# Editing a minibinder against a collagenase-like protease

The target is a collagenase-like protease from a Bacteroidales bacterium, possibly a single domain of it. The site spans several strands and their neighboring loops, mixing hydrophobic side chains with polar and charged ones.

Target sequence: MFNRGFWDGYYLGRRLGEWSQRHSSSATKRKEFIGIATNYFSNLEVGEFVVQTGEINIGDEIIIMGPTTGVLETCITEIHNNHGKAEKAVKGEVFAVRVPDKIRRNDKLYKLVLNT

Starting binder, 89 residues: GLSLKEALRLMMRLYRRFMRKLAAFIVRKIREGKSKREIKKMGAFFAVEQFMQLKSIMKGYMEIDYELSDRIAEMFNEGYDRIIKKYLQ

Structure prediction before any mutation:
Amino acid sequence: MFNRGFWDGYYLGRRLGEWSQRHSSSATKRKEFIGIATNYFSNLEVGEFVVQTGEINIGDEIIIMGPTTGVLETCITEIHNNHGKAEKAVKGEVFAVRVPDKIRRNDKLYKLVLNT
Amino acid sequence: GLSLKEALRLMMRLYRRFMRKLAAFIVRKIREGKSKREIKKMGAFFAVEQFMQLKSIMKGYMEIDYELSDRIAEMFNEGYDRIIKKYLQ
Repeated sequence: MFNRGFWDGYYLGRRLGEWSQRHSSSATKRKEFIGIATNYFSNLEVGEFVVQTGEINIGDEIIIMGPTTGVLETCITEIHNNHGKAEKAVKGEVFAVRVPDKIRRNDKLYKLVLNT
Repeated sequence: GLSLKEALRLMMRLYRRFMRKLAAFIVRKIREGKSKREIKKMGAFFAVEQFMQLKSIMKGYMEIDYELSDRIAEMFNEGYDRIIKKYLQ
């Protein structure tokens, strides 16, 4: 399931079958804590979150972590709030994104950012 | 303000209204010639937007704890699935 819904062609470049150009070493990226999951709509495959710090943008790679969920990585392709589509979500905002597997309330949301 | 019973009745009226709006949205996208896959995705986000709108409205009349929020989310899951099965089967 992760492979099909992970990227809309953006992540893997311009050819089918091309492996990721991204190095898998965690030494080049870090997790930035963003907030927590507030709901999961299993039939819809959508997760709802609240931003507690920083921000989330379209194109961000995210990690969702929790004791039952484990570790789930996915990429944000659309962001929605109670007004419709949005380009970002900032501190205090509740937002929804596609999450292809079940998550739990209070799971931690992180985004991957480059080490600098 | 409203009693708890009156607030729950309002919530159910809003939920039913939102389900009718979701159905209308789905039918409109079918008539526009959108694919089943695209309609399911657009409908899912539309339903979650309605869920967030319903919670925002109801917070003016009652407290929404995590248990109630989960129950409301379940209702939207079920309503979405019912509407998708009815119109996209």

The binder's second helix lies across the target's Phe41, Leu44, Val46 and His80, while its third runs past the target's Phe41, Asn43 and Arg105. All structures and binding effects here are computed, not measured.

Each design is compared with the parent, the best design so far. Residues belong to the binder unless identified as the target's.

## Alanine 44 to valine, phenylalanine 51 to isoleucine, lysine 55 to glutamine

Should we expect these edits to improve the binder? No, expect a steep decline. In the parent's second helix, Ala44 touches target Leu44, Phe51 rests on target Asn39 and Phe41, and Lys55 pairs with target Glu48. The edits add branching and remove a ring and a charge, but without a reliable pose the cause stays open.

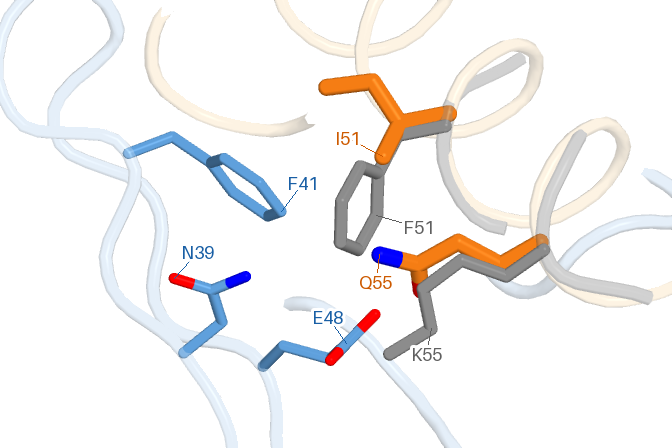
Phenylalanine 51 to isoleucine and lysine 55 to glutamine near target Asn39, Phe41 and Glu48, with old side chains gray, new ones orange and target residues blue. The close-ups each come from a single predicted structure, whose polar contacts are dashed; the text goes by what most predictions agree on, which may be fewer bonds.

## Tyrosine 66 to aspartate

Is this bad news for binding? No, predicted binding rises. On the third helix, tyrosine simply leans against target Arg105. Aspartate keeps that contact and adds a salt bridge, so charge pairing probably explains the gain. This design becomes the parent.

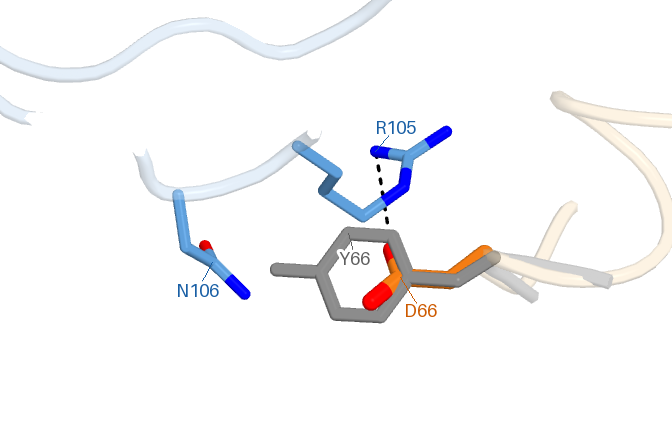
Tyrosine 66 to aspartate beside target Arg105 and Asn106.

## Phenylalanine 45 to asparagine, aspartate 70 to serine, asparagine 77 to glutamine

How should this design compare with the parent? Binding is likely much impaired. Phe45, on the second helix, covers target Val46, Glu78, His80, Val97 and Arg98; asparagine hydrogen-bonds to target Glu78 and His80 but abandons the rest. Ser70 reduces a salt bridge with target Arg105 to a hydrogen bond, and Lys41 loses its bridge to target Glu78. Gln77 keeps the bonds to the target backbone. Lost packing and lost charge pairs may both matter.

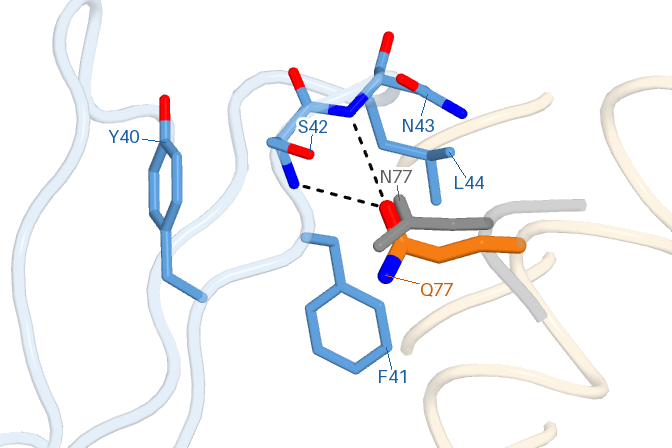
Asparagine 77 to glutamine along target residues Tyr40 to Leu44.

## Tyrosine 61 to histidine

Does this edit loosen the binder's hold? No, the predicted hold is essentially unaffected. Neither ring makes lasting contact with the target from this second-helix position. The parent stays.

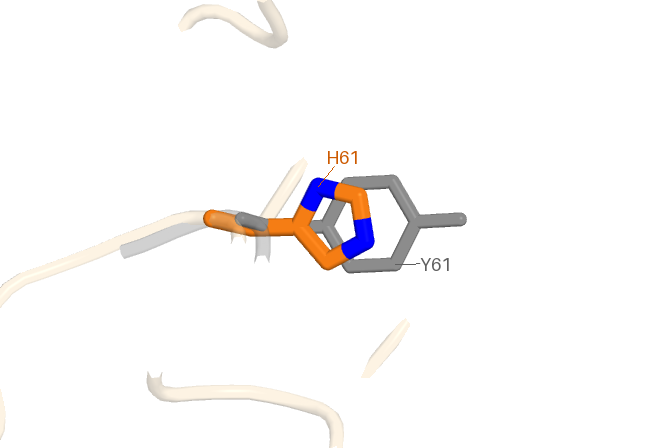
Tyrosine 61 to histidine, with no target residue near enough to draw.

## Alanine 44 to lysine, phenylalanine 51 to leucine, alanine 73 to leucine

Are these edits tolerated without loss of affinity? No, predicted affinity falls sharply, and the binder has no dependable placement. The two alanines sit against target Leu44 and Phe41, respectively, so longer side chains may crowd the interface. Losing the Phe51 ring could also contribute.

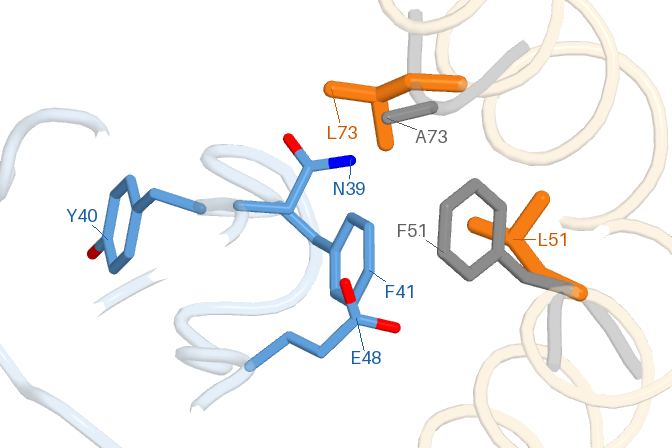
Phenylalanine 51 to leucine and alanine 73 to leucine near target Asn39, Phe41 and Glu48.

## Alanine 73 to tryptophan

Would we expect an improvement here? No, expect a large decline. Like alanine, tryptophan meets target Phe41 from the third helix, and it also reaches target Leu44. Despite some new contacts elsewhere, Lys41 and Phe45 lose target Glu78, and Phe51 loses target Asn39. The bulky ring seems to shift the neighboring helix out of position.

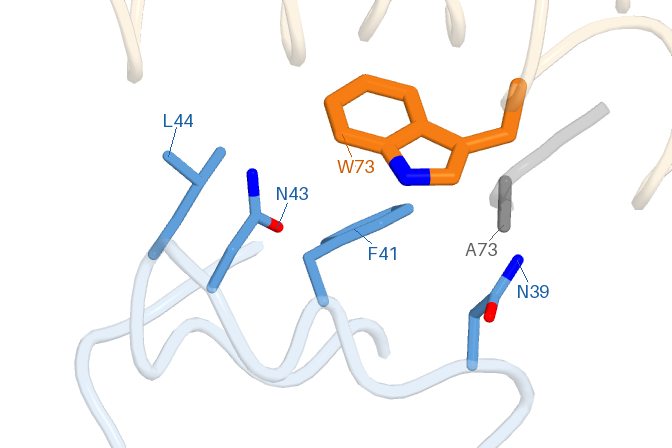
Alanine 73 to tryptophan among target Asn39, Phe41, Asn43 and Leu44.

## Aspartate 81 to glutamate

Does binding suffer? No, the prediction is neutral. The longer acid still touches target Asn43 from the third helix but loses aspartate's hydrogen bond to it, suggesting that bond contributes little. The parent stays.

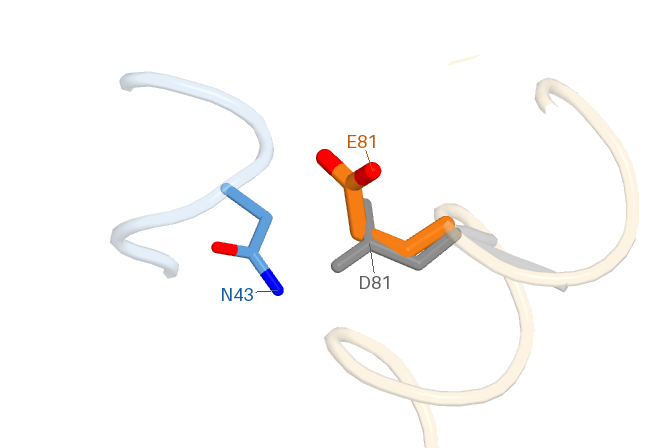
Aspartate 81 to glutamate beside target Asn43.

## Tyrosine 80 to glutamate

What is the expected outcome relative to the parent? Likely comparable binding. Glutamate takes over the ring's contact with target Leu44. Nearby, Asn77 gains hydrogen bonds to target Ser42 and the target Leu44 backbone, while Asp81 loses its bond to target Asn43. A ring appears unnecessary here, though the edit is not kept.

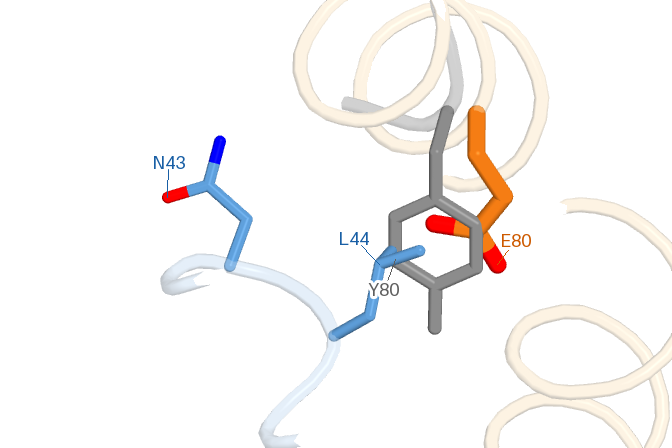
Tyrosine 80 to glutamate beside target Asn43 and Leu44.

## Lysine 41 to alanine, alanine 44 to asparagine, phenylalanine 51 to tyrosine

Do these edits weaken the hold on the target? Yes, the modelled hold is greatly reduced. Asn44 adds a hydrogen bond to the target Leu44 backbone, and Tyr51 bonds to target Asn39. However, Ala41 cannot pair with target Glu78, and Asn77 lets go of the backbone of target Ser42 and Asn43. The new bonds apparently fail to repay those losses.

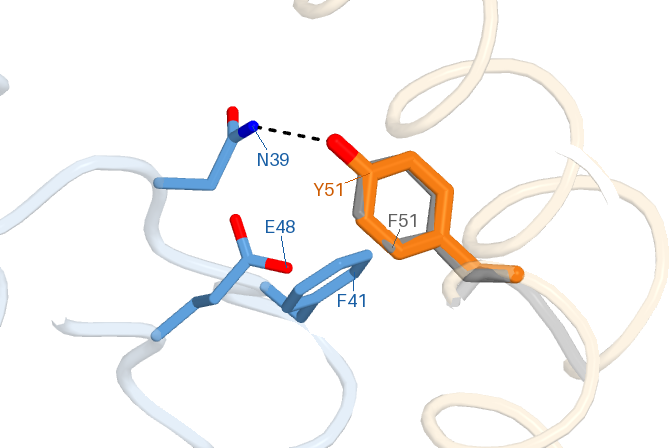
Phenylalanine 51 to tyrosine near target Asn39, Phe41 and Glu48.

## Valine 48 to threonine, phenylalanine 51 to isoleucine, serine 69 to threonine, phenylalanine 76 to tyrosine

Does affinity survive these edits? No, much of the predicted affinity is lost. Thr48 preserves valine's contacts with target Phe41 and Val46, but puts a hydroxyl against hydrophobic groups. Ile51 no longer reaches target Asn39, Thr69 drops serine's hydrogen bond to it, and Tyr76 loses an already faint contact. Poorer fit around target Asn39 is plausible, but no edit is isolated.

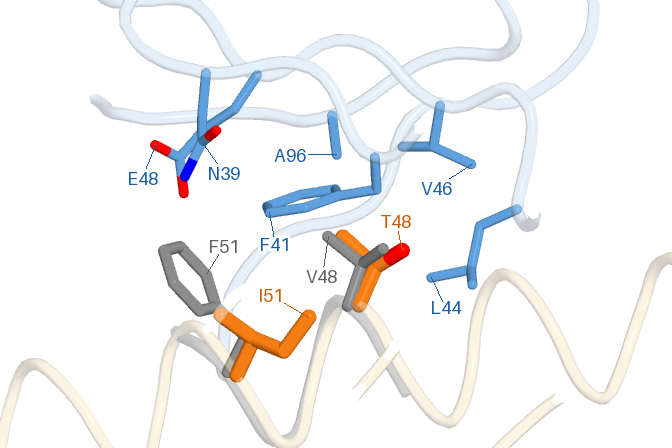
Valine 48 to threonine and phenylalanine 51 to isoleucine near target Asn39, Phe41 and Val46.

## Phenylalanine 45 to tryptophan

Should the binder improve with this edit? No, expect a decline. Tryptophan hydrogen-bonds to target Glu78 and reaches target Ala96, but leaves target Arg98. Met52 also loses target Glu48 and Ala96, so the larger ring may gain ground at a neighbor's expense.

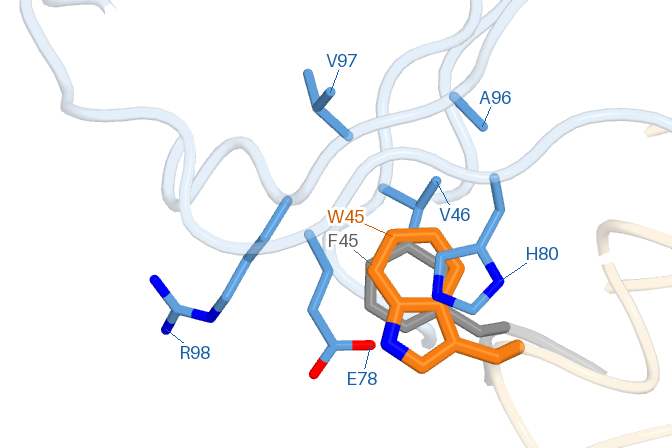
Phenylalanine 45 to tryptophan among target Val46, Glu78, His80, Ala96, Val97 and Arg98.

## Arginine 9 to glutamate, glutamine 53 to asparagine, asparagine 77 to aspartate

Is this combination bad news? No, computed binding rises. Position 9, on the first helix, stays off the interface. Asn53 keeps glutamine's bond to the target Asn82 backbone and adds one to its side chain. Asp77 extends the backbone bonding from target Ser42 and Asn43 to Leu44, consistent with a carboxylate accepting bonds from a loop's NH groups. The credit cannot be divided, and all three edits enter the new parent.

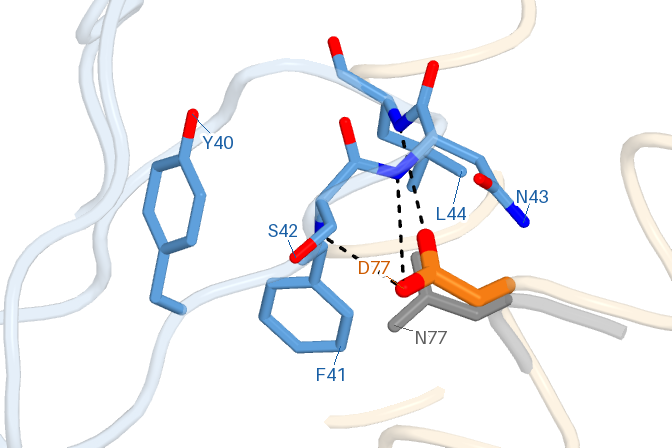
Asparagine 77 to aspartate along target residues Tyr40 to Leu44.

## Aspartate 66 to tyrosine, alanine 73 to tyrosine, aspartate 77 to histidine

How is this design expected to fare? Likely far worse than the parent, with no trustworthy pose. The edits remove the acids facing target Arg105 and the target's Ser42 loop, and put a ring against target Phe41. Earlier single edits make positions 66 and 73 suspects, without clearing position 77.

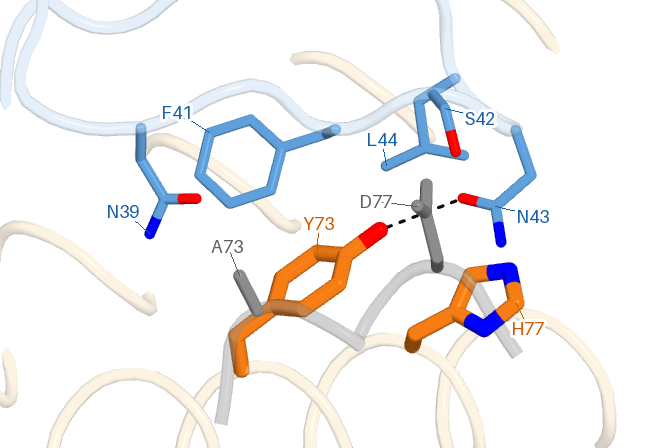
Aspartate 77 to histidine and alanine 73 to tyrosine near target Phe41, Ser42, Asn43 and Leu44.

## Glycine 43 to alanine, valine 48 to alanine, serine 56 to lysine, phenylalanine 76 to tyrosine

Do these edits reduce the binder's hold? No, the predicted hold becomes firmer. Ala43 stays clear of the target, Lys56 brushes target Asn82 and His83, and Tyr76 remains marginal. Ala48 gives up valine's close packing and Asn53 loses its bonds to target Asn82, yet Ala47, Phe51 and Met52 gain contacts with target Leu44, Glu48 and Val94, respectively. The second helix may settle closer, or benefit from alanine's helix preference; the contacts do not decide this. All four edits are carried forward.

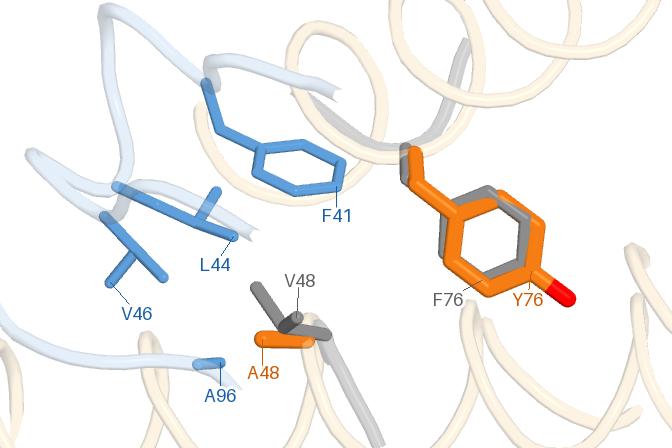
Valine 48 to alanine and phenylalanine 76 to tyrosine near target Phe41, Leu44, Val46 and Ala96.

## Glutamate 49 to lysine, aspartate 70 to glutamate, tyrosine 76 to arginine, aspartate 81 to asparagine

Is this set tolerated? No, predicted affinity drops steeply and no convincing complex emerges. In the parent, Glu49 hydrogen-bonds to target His80, and Asp70 engages target Asn39 and Arg105. Reversing one charge and lengthening the other acid could disrupt both regions, though the edits at the lightly engaged positions 76 and 81 may also count.

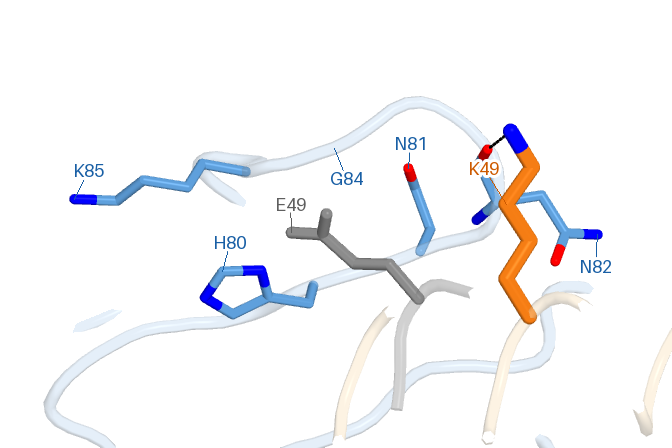
Glutamate 49 to lysine near target His80, Asn82, Gly84 and Lys85.

## Lysine 41 to histidine, glutamate 49 to leucine, methionine 52 to asparagine, aspartate 81 to leucine

Can we expect a better binder from these edits? No, expect a severe decline. His41 trades the salt bridge with target Glu78 for hydrogen bonds, Leu49 leaves target His80, and Leu81 still touches target Asn43. Asn52 bonds to target Asn82 but forfeits methionine's broad packing, including target Val94, Phe95 and Ala96. Lys55 also loses target Glu48. These losses probably act together.

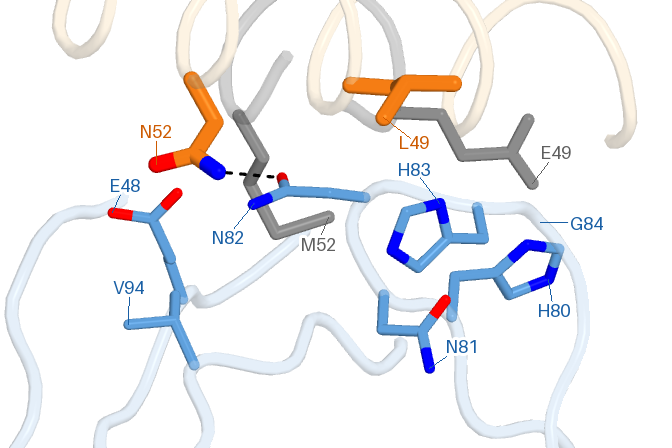
Methionine 52 to asparagine and glutamate 49 to leucine near target Glu48, His80, Asn82 and Val94.

## What this target wants

The best design carries Glu9, Ala43, Ala48, Asn53, Lys56, Asp66, Tyr76 and Asp77. It has a confidently modelled interface and is predicted to bind far better than the start.

Final sequence: GLSLKEALELMMRLYRRFMRKLAAFIVRKIREGKSKREIKKMAAFFAAEQFMNLKKIMKGYMEIDDELSDRIAEMYDEGYDRIIKKYLQ

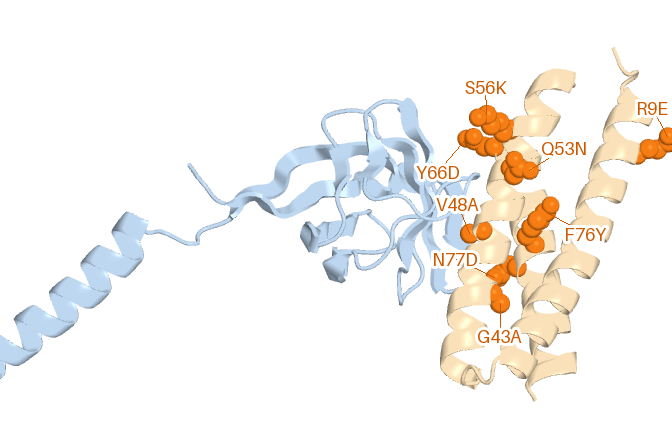
The final complex, with the target pale blue, the binder pale orange and side chains that differ from the start as orange spheres.

On the second helix, the predictions favor hydrophobic packing by Phe45, Phe51 and Met52, flanked by Lys41 at target Glu78, Glu49 at target His80 and Lys55 at target Glu48. On the third, they favor short acids: Asp66 and Asp70 at target Arg105, and Asp77 against the backbone from target Ser42 to Leu44. Small side chains appear to suit positions 44 and 73, while positions 61, 80 and 81 tolerate the edits tried there alone.

The predictions disfavor tryptophan at 45 or 73, and designs that exchange broad packing or salt bridges for scattered hydrogen bonds. Single edits support the preferences at 45, 66 and 73; the other preferences rest on contacts and grouped edits and are less certain.